# Designing a nanobody against a bacterial tetratricopeptide repeat protein

Target, a bacterial tetratricopeptide repeat protein: MTGQDFRQLVRQGIAAADQGNTLDALLHLETAARLGSTPTLASYLGYCLARERQEFKEAASLCRQALTKEPEKAIHYLNLGRVFLAAGEKRLAVNAFQQGLKRERHRLILEELKRLGIRRRPVVPPLSRSHPVNKYLGLAFTRLRMR

Starting nanobody, numbered sequentially along the chain: QVQLVESGGGLVQAGGSLRLSCAVSGRNVDRYTVGWFRQAPGKEREFVAGIRLRYGFSYVADSAKGRFTISRDNAKNSVYLQMDSLKPEDTALYYCAARVNPDGDEYTSESDFDYWGQGTQVTVSS

Predicted complex (target, then binder):
């Protein structure tokens, strides 16, 4: 009974958050948090808190806690990057998004990078380009701790 | 800023169970993580389990996994440590403590906890 309610609330909250309706998402996700706690719930709560309440440090902490449990899931890097964007930290956001793509291909991460004007690494002549990272912005953000 | 009151300690036989409670009061309690620590005679204080008061995300130390469960009452600012399958080596003074929510998985350092209860004794007889 409560397990079904929990999964439904999380699913509804995720769908709302990914459509940009973070106010409605926060309502569903905070209700779900009364019933259970998962890494996915934590990172989405972080995103919604950053957008709706500007609680940037707490939001990033929740996303990082999710990454401690599930470091291979790109969705937590998506939400961490979204938190950094809400905080005005573009360099940190790009780094988080690119770390997520190293784990798995993720459509929403690619869309966020496209909106930021970050070029995808070219692979058109893959063997003649020994480095997979474009030396422009991608390399700088991957190797530097912004600021 | 926050005050912590432990209860529920006592004498129990090995294999038994005990539930510790930590009542948390103060301002902005959602910004805090509560941890349980214990100190056996002649030993250093060690982390047992911790929980964020906001949203209930928790962590249990390896020595306590499978036997101890940390939880909170969603309607109250109370934190519980359920201790099952108790052993004589679990005998210790148990403290509840609070800190500002950590960045990541940083529950275990006692030096990061700013507020401490007075402790409740747990004694496990063989």
């Amino acid at each position: 009974m409560t397990g079904q309610d929990f999964r439904q609330l999380v699913r509804q909250g995720i769908a709302a958050a990914d459509q940009g309706n973070t106010l409605d998402a926060l309502l569903h996700l905070e209700t779900a948090a009364r019933l259970g706690s998962t890494p996915t719930l934590a990172s989405y709560l972080g995103y919604c808190l950053a957008r709706e309440r500007q609680e940037f440090k707490e939001a990033a902490s929740l996303c990082r806690q999710a990454l401690t449990k599930e470091p291979e899931k790109a969705i937590h890097y998506l939400n961490l990057g979204r938190v950094f964007l809400a905080a005005g930290e573009k360099r940190l956001a790009v780094n988080a998004f690119q770390q997520g793509l190293k784990r798995e291909r993720h459509r929403l991460i690619l869309e966020e990078l496209k909106r930021l004007g970050i070029r995808r690494r070219p692979v058109v002549p893959p063997l003649s380009r020994s480095h997979p990272v474009n030396k422009y912005l991608g390399l700088a953000f991957t190797r530097l701790r912004m600021r | 800023q926050v005050q912590l009151v432990e209860s529920g300690g006592g004498l129990v036989q090995a294999g038994g169970s005990l539930r510790l409670s930590c009542a948390v009061s103060g301002r902005n309690v959602d910004r805090y993580t509560v941890g349980w620590f214990r100190q056996a005679p002649g030993k250093e204080r060690e982390f047992v389990a911790g929980i964020r008061l906001r949203y209930g995300f928790s962590y249990v130390a390896d020595s306590a996994k499978g036997r101890f469960t940390i939880s909170r009452d969603n309607a109250k600012n109370s934190v519980y440590l359920q201790m099952d399958s108790l052993k004589p080596e679990d005998t210790a003074l148990y403290y509840c403590a609070a800190r500002v929510n950590p960045d990541g998985d940083e529950y275990t350092s006692e030096s990061d906890f700013d507020y401490w209860g007075q402790g409740t004794q747990v004694t496990v007889s063989s």

All structures were computed, and each change's effect was judged from the predicted interface rather than measured.

## Phenylalanine 57 to tryptophan

Changing the binder's phenylalanine 57 to tryptophan, in CDR2, was predicted to be neutral. Phe57 had packed against the target's Ser37, Leu41, Ala42, Leu45 and Leu62, a mostly hydrophobic patch. Tryptophan lost Leu41 but reached Ala33 and Gln65, and hydrogen-bonded to the backbone of Ala33 and Gly36. The pose shifted, apparently accommodating the larger ring without net gain. The starting sequence remained the template.

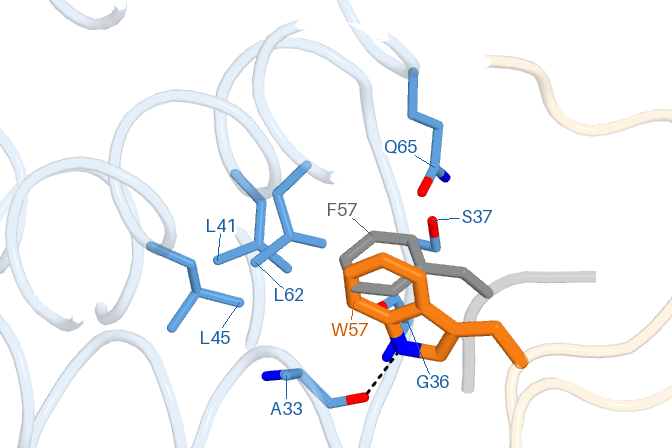
Phenylalanine 57 to tryptophan, with the old side chain gray, the new one orange, and target residues including Ala33, Gly36 and Leu62 blue. In every panel, a dashed line is a polar contact in that particular model; the text counts only contacts that most of the models share.

## Aspartate 105 to glycine

In CDR3, aspartate 105 to glycine was predicted to boost binding. Aspartate had no consistent partner, and glycine only grazed the target's Arg64. The neighboring Glu106, however, now packed against the target's Thr68 and formed a salt bridge with Lys69. Glycine's flexibility may have let the loop settle against this helix. This design became the template.

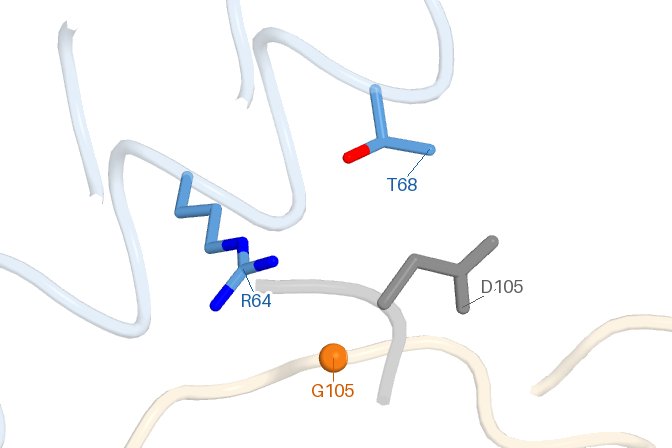
Aspartate 105 to glycine, beside the target's Arg64 and Thr68.

## Phenylalanine 57 to isoleucine

Replacing phenylalanine 57 with isoleucine was predicted to diminish binding sharply. In this template, the ring had rested on the target's Ser37, Ala42, Leu62 and Gln65; with isoleucine, the binder could not be placed reliably. A short, branched side chain probably could not cover the same surface. Phenylalanine stayed.

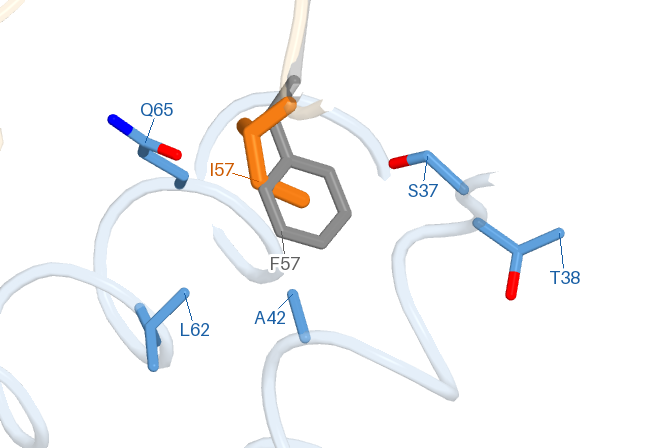
Phenylalanine 57 to isoleucine, with the target's Ser37, Ala42, Leu62 and Gln65.

## Tyrosine 107 to proline

Tyrosine 107 to proline, in CDR3, was predicted to be beneficial. Neither residue consistently touched the target, so direct contacts did not explain the gain. Elsewhere, the binder's Asn101 gained a hydrogen bond to the target's Glu58 and CDR2 repacked, while the binder's Asp103 lost its salt bridge with Arg64. Proline may have stiffened the loop in a useful shape, and it was carried forward.

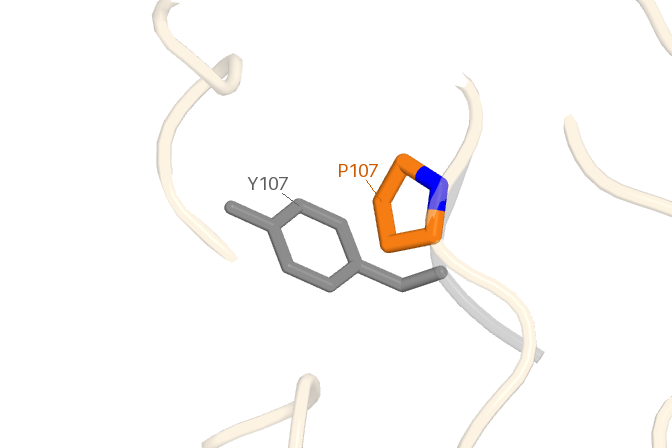
Tyrosine 107 to proline, with no target residue near enough to draw.

## Proline 102 to serine

Changing proline 102 to serine was predicted to be deleterious. Both residues hydrogen-bonded through their backbone to the target's Ser61. Farther along CDR3, Glu106 gained contact with the target's Gln65, but Gly105 lost its backbone hydrogen bond to Thr68. Removing proline's constraint may have rearranged this version of the loop unfavorably. The template was unchanged.

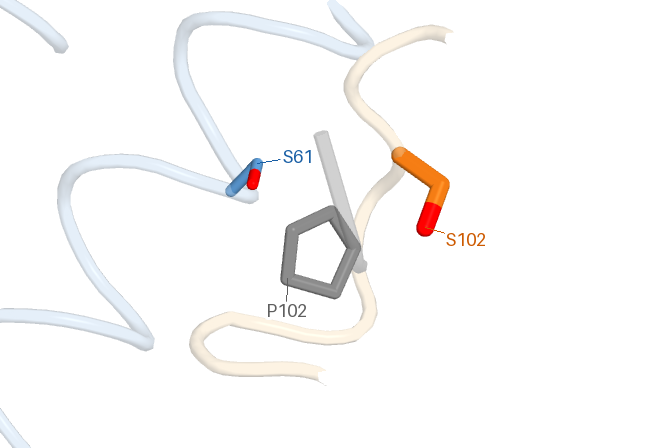
Proline 102 to serine, next to the target's Ser61.

## Aspartate 30 to serine, proline 102 to serine and aspartate 103 to leucine

Together, aspartate 30 to serine, proline 102 to serine and aspartate 103 to leucine were predicted to boost binding. Position 30, in CDR1, had no regular contact before or after, and Ser102 kept the bond to the target's Ser61. Where Asp103 had only skimmed the helix, Leu103 packed against the target's Lys57, plausibly along its hydrocarbon stem, and made a backbone hydrogen bond to Arg64.

The binder's Arg54 also gained a salt bridge with Glu58, and Gly104 a backbone hydrogen bond to Ser61. No single change could be credited, although serine 102 had been unfavorable alone, suggesting that its companions outweighed or altered its effect. All three entered the template.

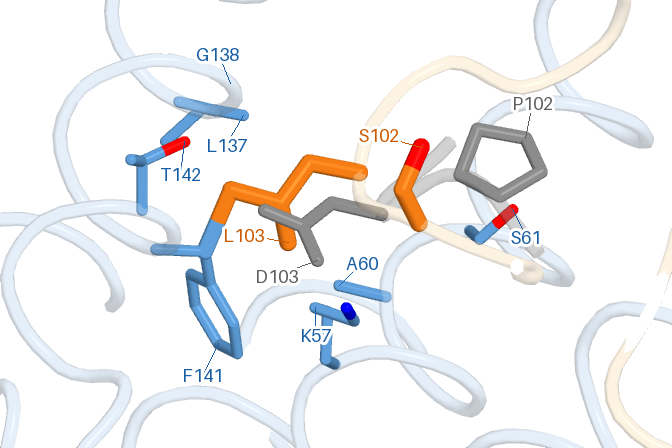
Aspartate 103 to leucine and proline 102 to serine, with the old binder laid onto the new pose near the target's Lys57, Ala60 and Ser61.

## Glycine 104 to tyrosine

A large loss of binding was predicted for glycine 104 to tyrosine. Glycine's backbone had hydrogen-bonded to the target's Ser61, which tyrosine merely brushed. This close approach probably required a tiny residue, or backbone angles that glycine adopts most easily. Glycine was retained.

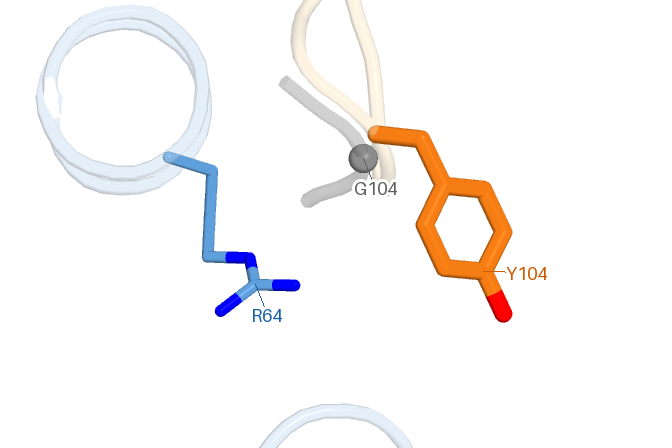
Glycine 104 to tyrosine, near the target's Arg64.

## Phenylalanine 57 to isoleucine in the updated template

With the remodelled CDR3, phenylalanine 57 to isoleucine was predicted to diminish binding. Isoleucine packed against the target's Ala42 and Gln65 but gave up Ser37, Leu41, Leu45 and Leu62. The binder's Arg54 and Gly104 also lost their links to Glu58 and Ser61. Hydrophobicity alone seemed insufficient without an aromatic ring's reach, and the change was dropped.

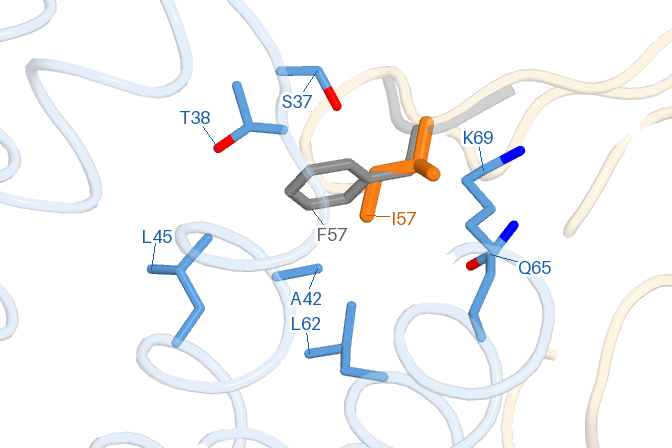
Phenylalanine 57 to isoleucine, among target residues including Ala42, Leu45, Leu62 and Gln65.

## Phenylalanine 57 to isoleucine, serine 58 to threonine and phenylalanine 113 to tyrosine

Combining phenylalanine 57 to isoleucine, serine 58 to threonine and phenylalanine 113 to tyrosine was predicted to be strongly deleterious. Ile57 retained only the target's Ala42. Thr58 gained a backbone hydrogen bond to the target's Lys69, while position 113 made no lasting contact either way. The pose shifted, and the binder's Asn101 lost its bond to Glu58. Isoleucine probably contributed, given its earlier results, but the further decline could not be assigned. None was kept.

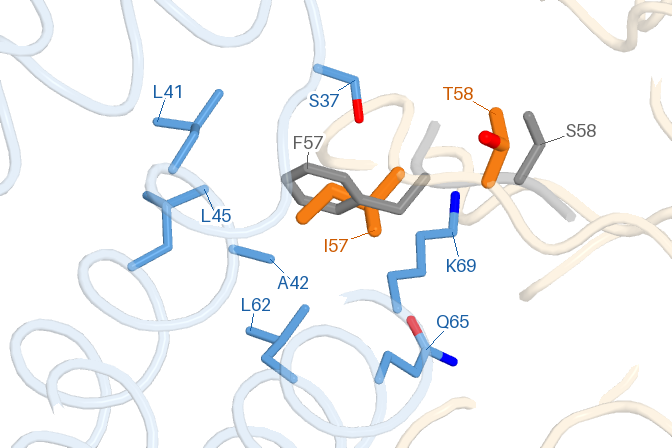
Phenylalanine 57 to isoleucine and serine 58 to threonine, with target residues including Ala42, Leu62 and Lys69.

## Valine 100 to glutamate, glycine 104 to leucine and glutamate 106 to aspartate

Binding was predicted to diminish greatly with valine 100 to glutamate, glycine 104 to leucine and glutamate 106 to aspartate. Neither residue at 100 engaged the target steadily. Leu104, like tyrosine before it, lost the hydrogen bond to the target's Ser61. Asp106 held on to Gln65 but lost Thr68 and the Lys69 salt bridge. Either loss could have mattered, and this design did not separate them. The template stood.

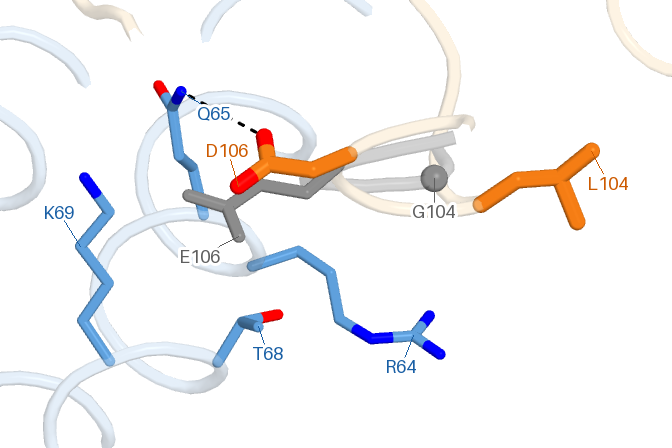
Glutamate 106 to aspartate and glycine 104 to leucine, beside the target's Arg64, Gln65, Thr68 and Lys69.

## Serine 58 to threonine

On its own, serine 58 to threonine was predicted to leave binding essentially unchanged. Serine had lightly touched the target's Gln65 and Lys69, whereas threonine made a backbone hydrogen bond to Lys69. An extra bond at the interface's edge may be worth little when water competes for it. Serine stayed.

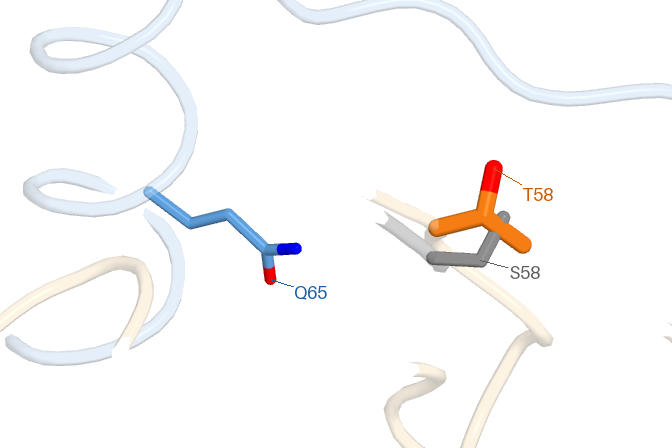
Serine 58 to threonine, near the target's Gln65.

## Arginine 52 to threonine

Arginine 52 to threonine, in CDR2, was predicted to be highly deleterious. Arginine had hydrogen-bonded to the target's Ser61 and Gln65 and packed against Ser61 and Leu62. Threonine scarcely reached Gln65. The pose moved, and the binder's Asn101, Ser102 and Glu106 lost hydrogen bonds, suggesting that arginine also helped position CDR3. The change was discarded.

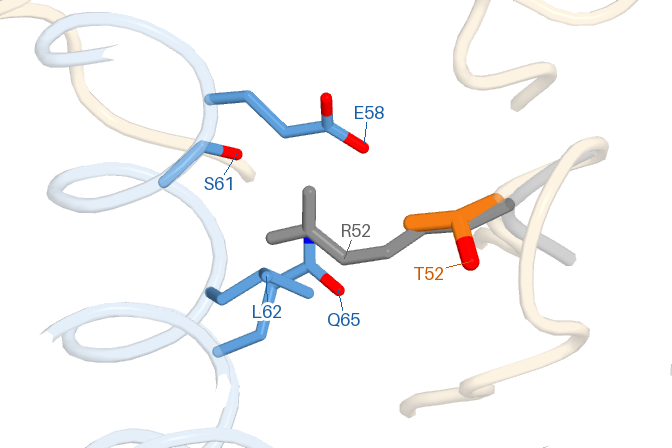
Arginine 52 to threonine, facing the target's Glu58, Ser61, Leu62 and Gln65.

## Arginine 52 to tyrosine

For arginine 52 to tyrosine, the prediction was a steep decline in binding. Tyrosine packed against and hydrogen-bonded to the target's Glu58, abandoning Ser61, Leu62 and Gln65. The binder's Asn101 and Ser102 again lost their bonds. Bulk apparently could not replace arginine's flexible reach and hydrogen-bond donors, so arginine remained.

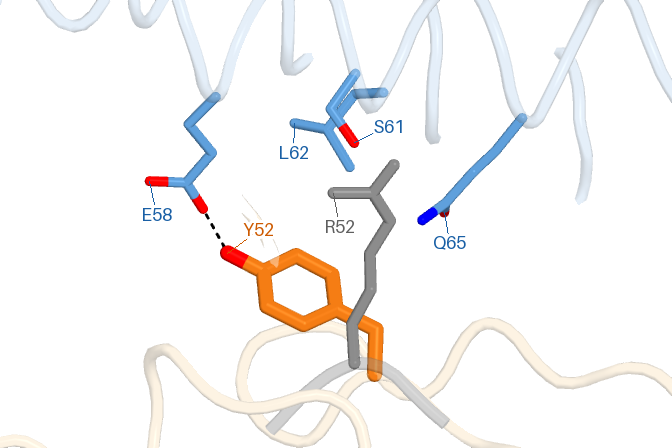
Arginine 52 to tyrosine, with the target's Glu58, Ser61, Leu62 and Gln65.

## Glutamate 106 to aspartate

Alone, glutamate 106 to aspartate was predicted to diminish binding severely. Aspartate kept the charge and the hydrogen bond to the target's Gln65, but lost the packing against Gln65 and Thr68 and the salt bridge with Lys69. Being one methylene shorter, it probably could not span these residues. This change could therefore have accounted for much of the earlier combined loss. Glutamate was kept.

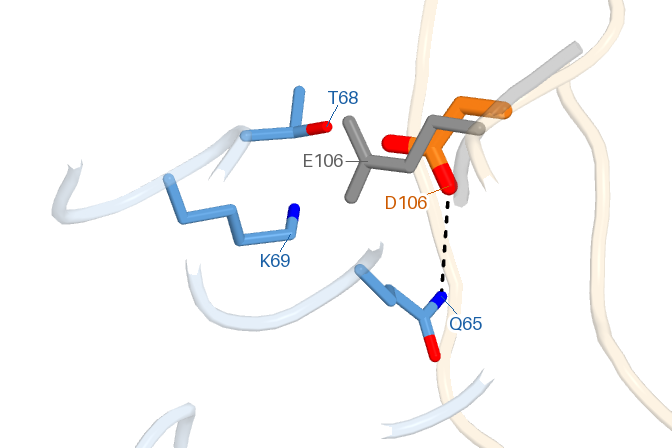
Glutamate 106 to aspartate, alongside the target's Gln65, Thr68 and Lys69.

## Glycine 105 to aspartate

Reverting glycine 105 to aspartate was predicted to be deleterious. Glycine had lain lightly against the target's Ser61, Arg64 and Gln65, while aspartate packed against Arg64 and hydrogen-bonded to Thr68. These added contacts did not explain the decline, which again suggested that glycine served the loop's shape. Glycine stayed.

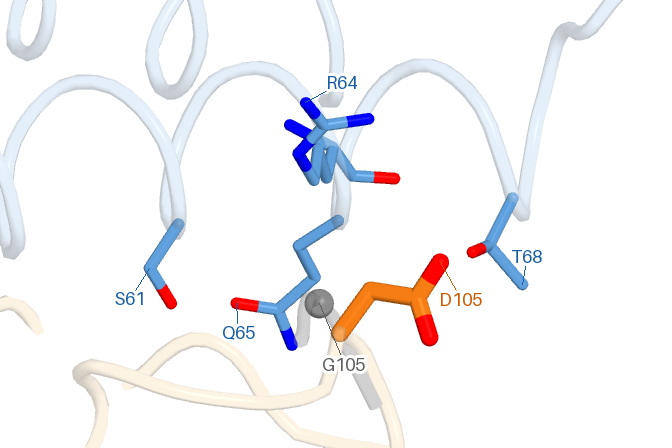
Glycine 105 to aspartate, near the target's Ser61, Arg64, Gln65 and Thr68.

## The final design

The best design carried Ser30, Ser102, Leu103, Gly105 and Pro107. Its interface was modelled with confidence, and it was predicted to bind far better than the starting nanobody.

Final sequence: QVQLVESGGGLVQAGGSLRLSCAVSGRNVSRYTVGWFRQAPGKEREFVAGIRLRYGFSYVADSAKGRFTISRDNAKNSVYLQMDSLKPEDTALYYCAARVNSLGGEPTSESDFDYWGQGTQVTVSS

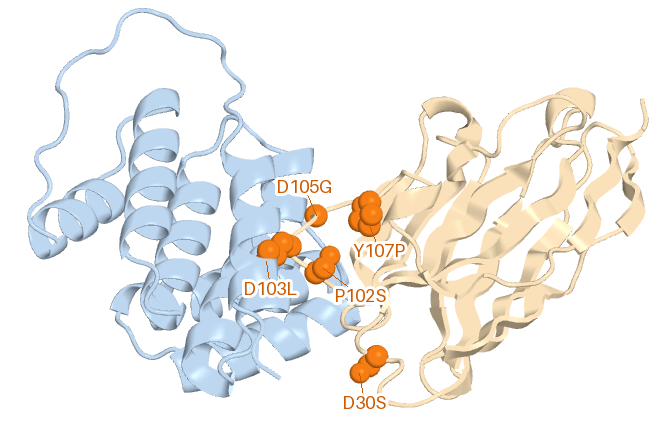
The final complex, with the target pale blue, the binder pale orange and side chains differing from the start as orange spheres.

## What the target wants from a binder

In CDR2, the predictions favored an aromatic residue at 57 over the target's Leu45 and Leu62, and arginine at 52 to engage Ser61 and Gln65. The binder's Tyr55 covered the same leucines and hydrogen-bonded to Glu30, while Arg54 paired with Glu55 and Glu58, although neither position was varied.

In CDR3, they favored glycines at 104 and 105, close against the target's helix, glutamate at 106 to reach Lys69, and proline at 107, possibly as a brace. The binder's Asn101 bonded to Glu58 and Ser102 to Ser61, while Leu103 packed against Lys57; serine 102 and leucine 103 were supported only together with serine 30.

The predictions argued against isoleucine at 57, threonine or tyrosine at 52, bulk at 104, and aspartate at 105 or 106. Reach and loop shape appeared to matter more than simply preserving a charge or adding a hydrogen bond.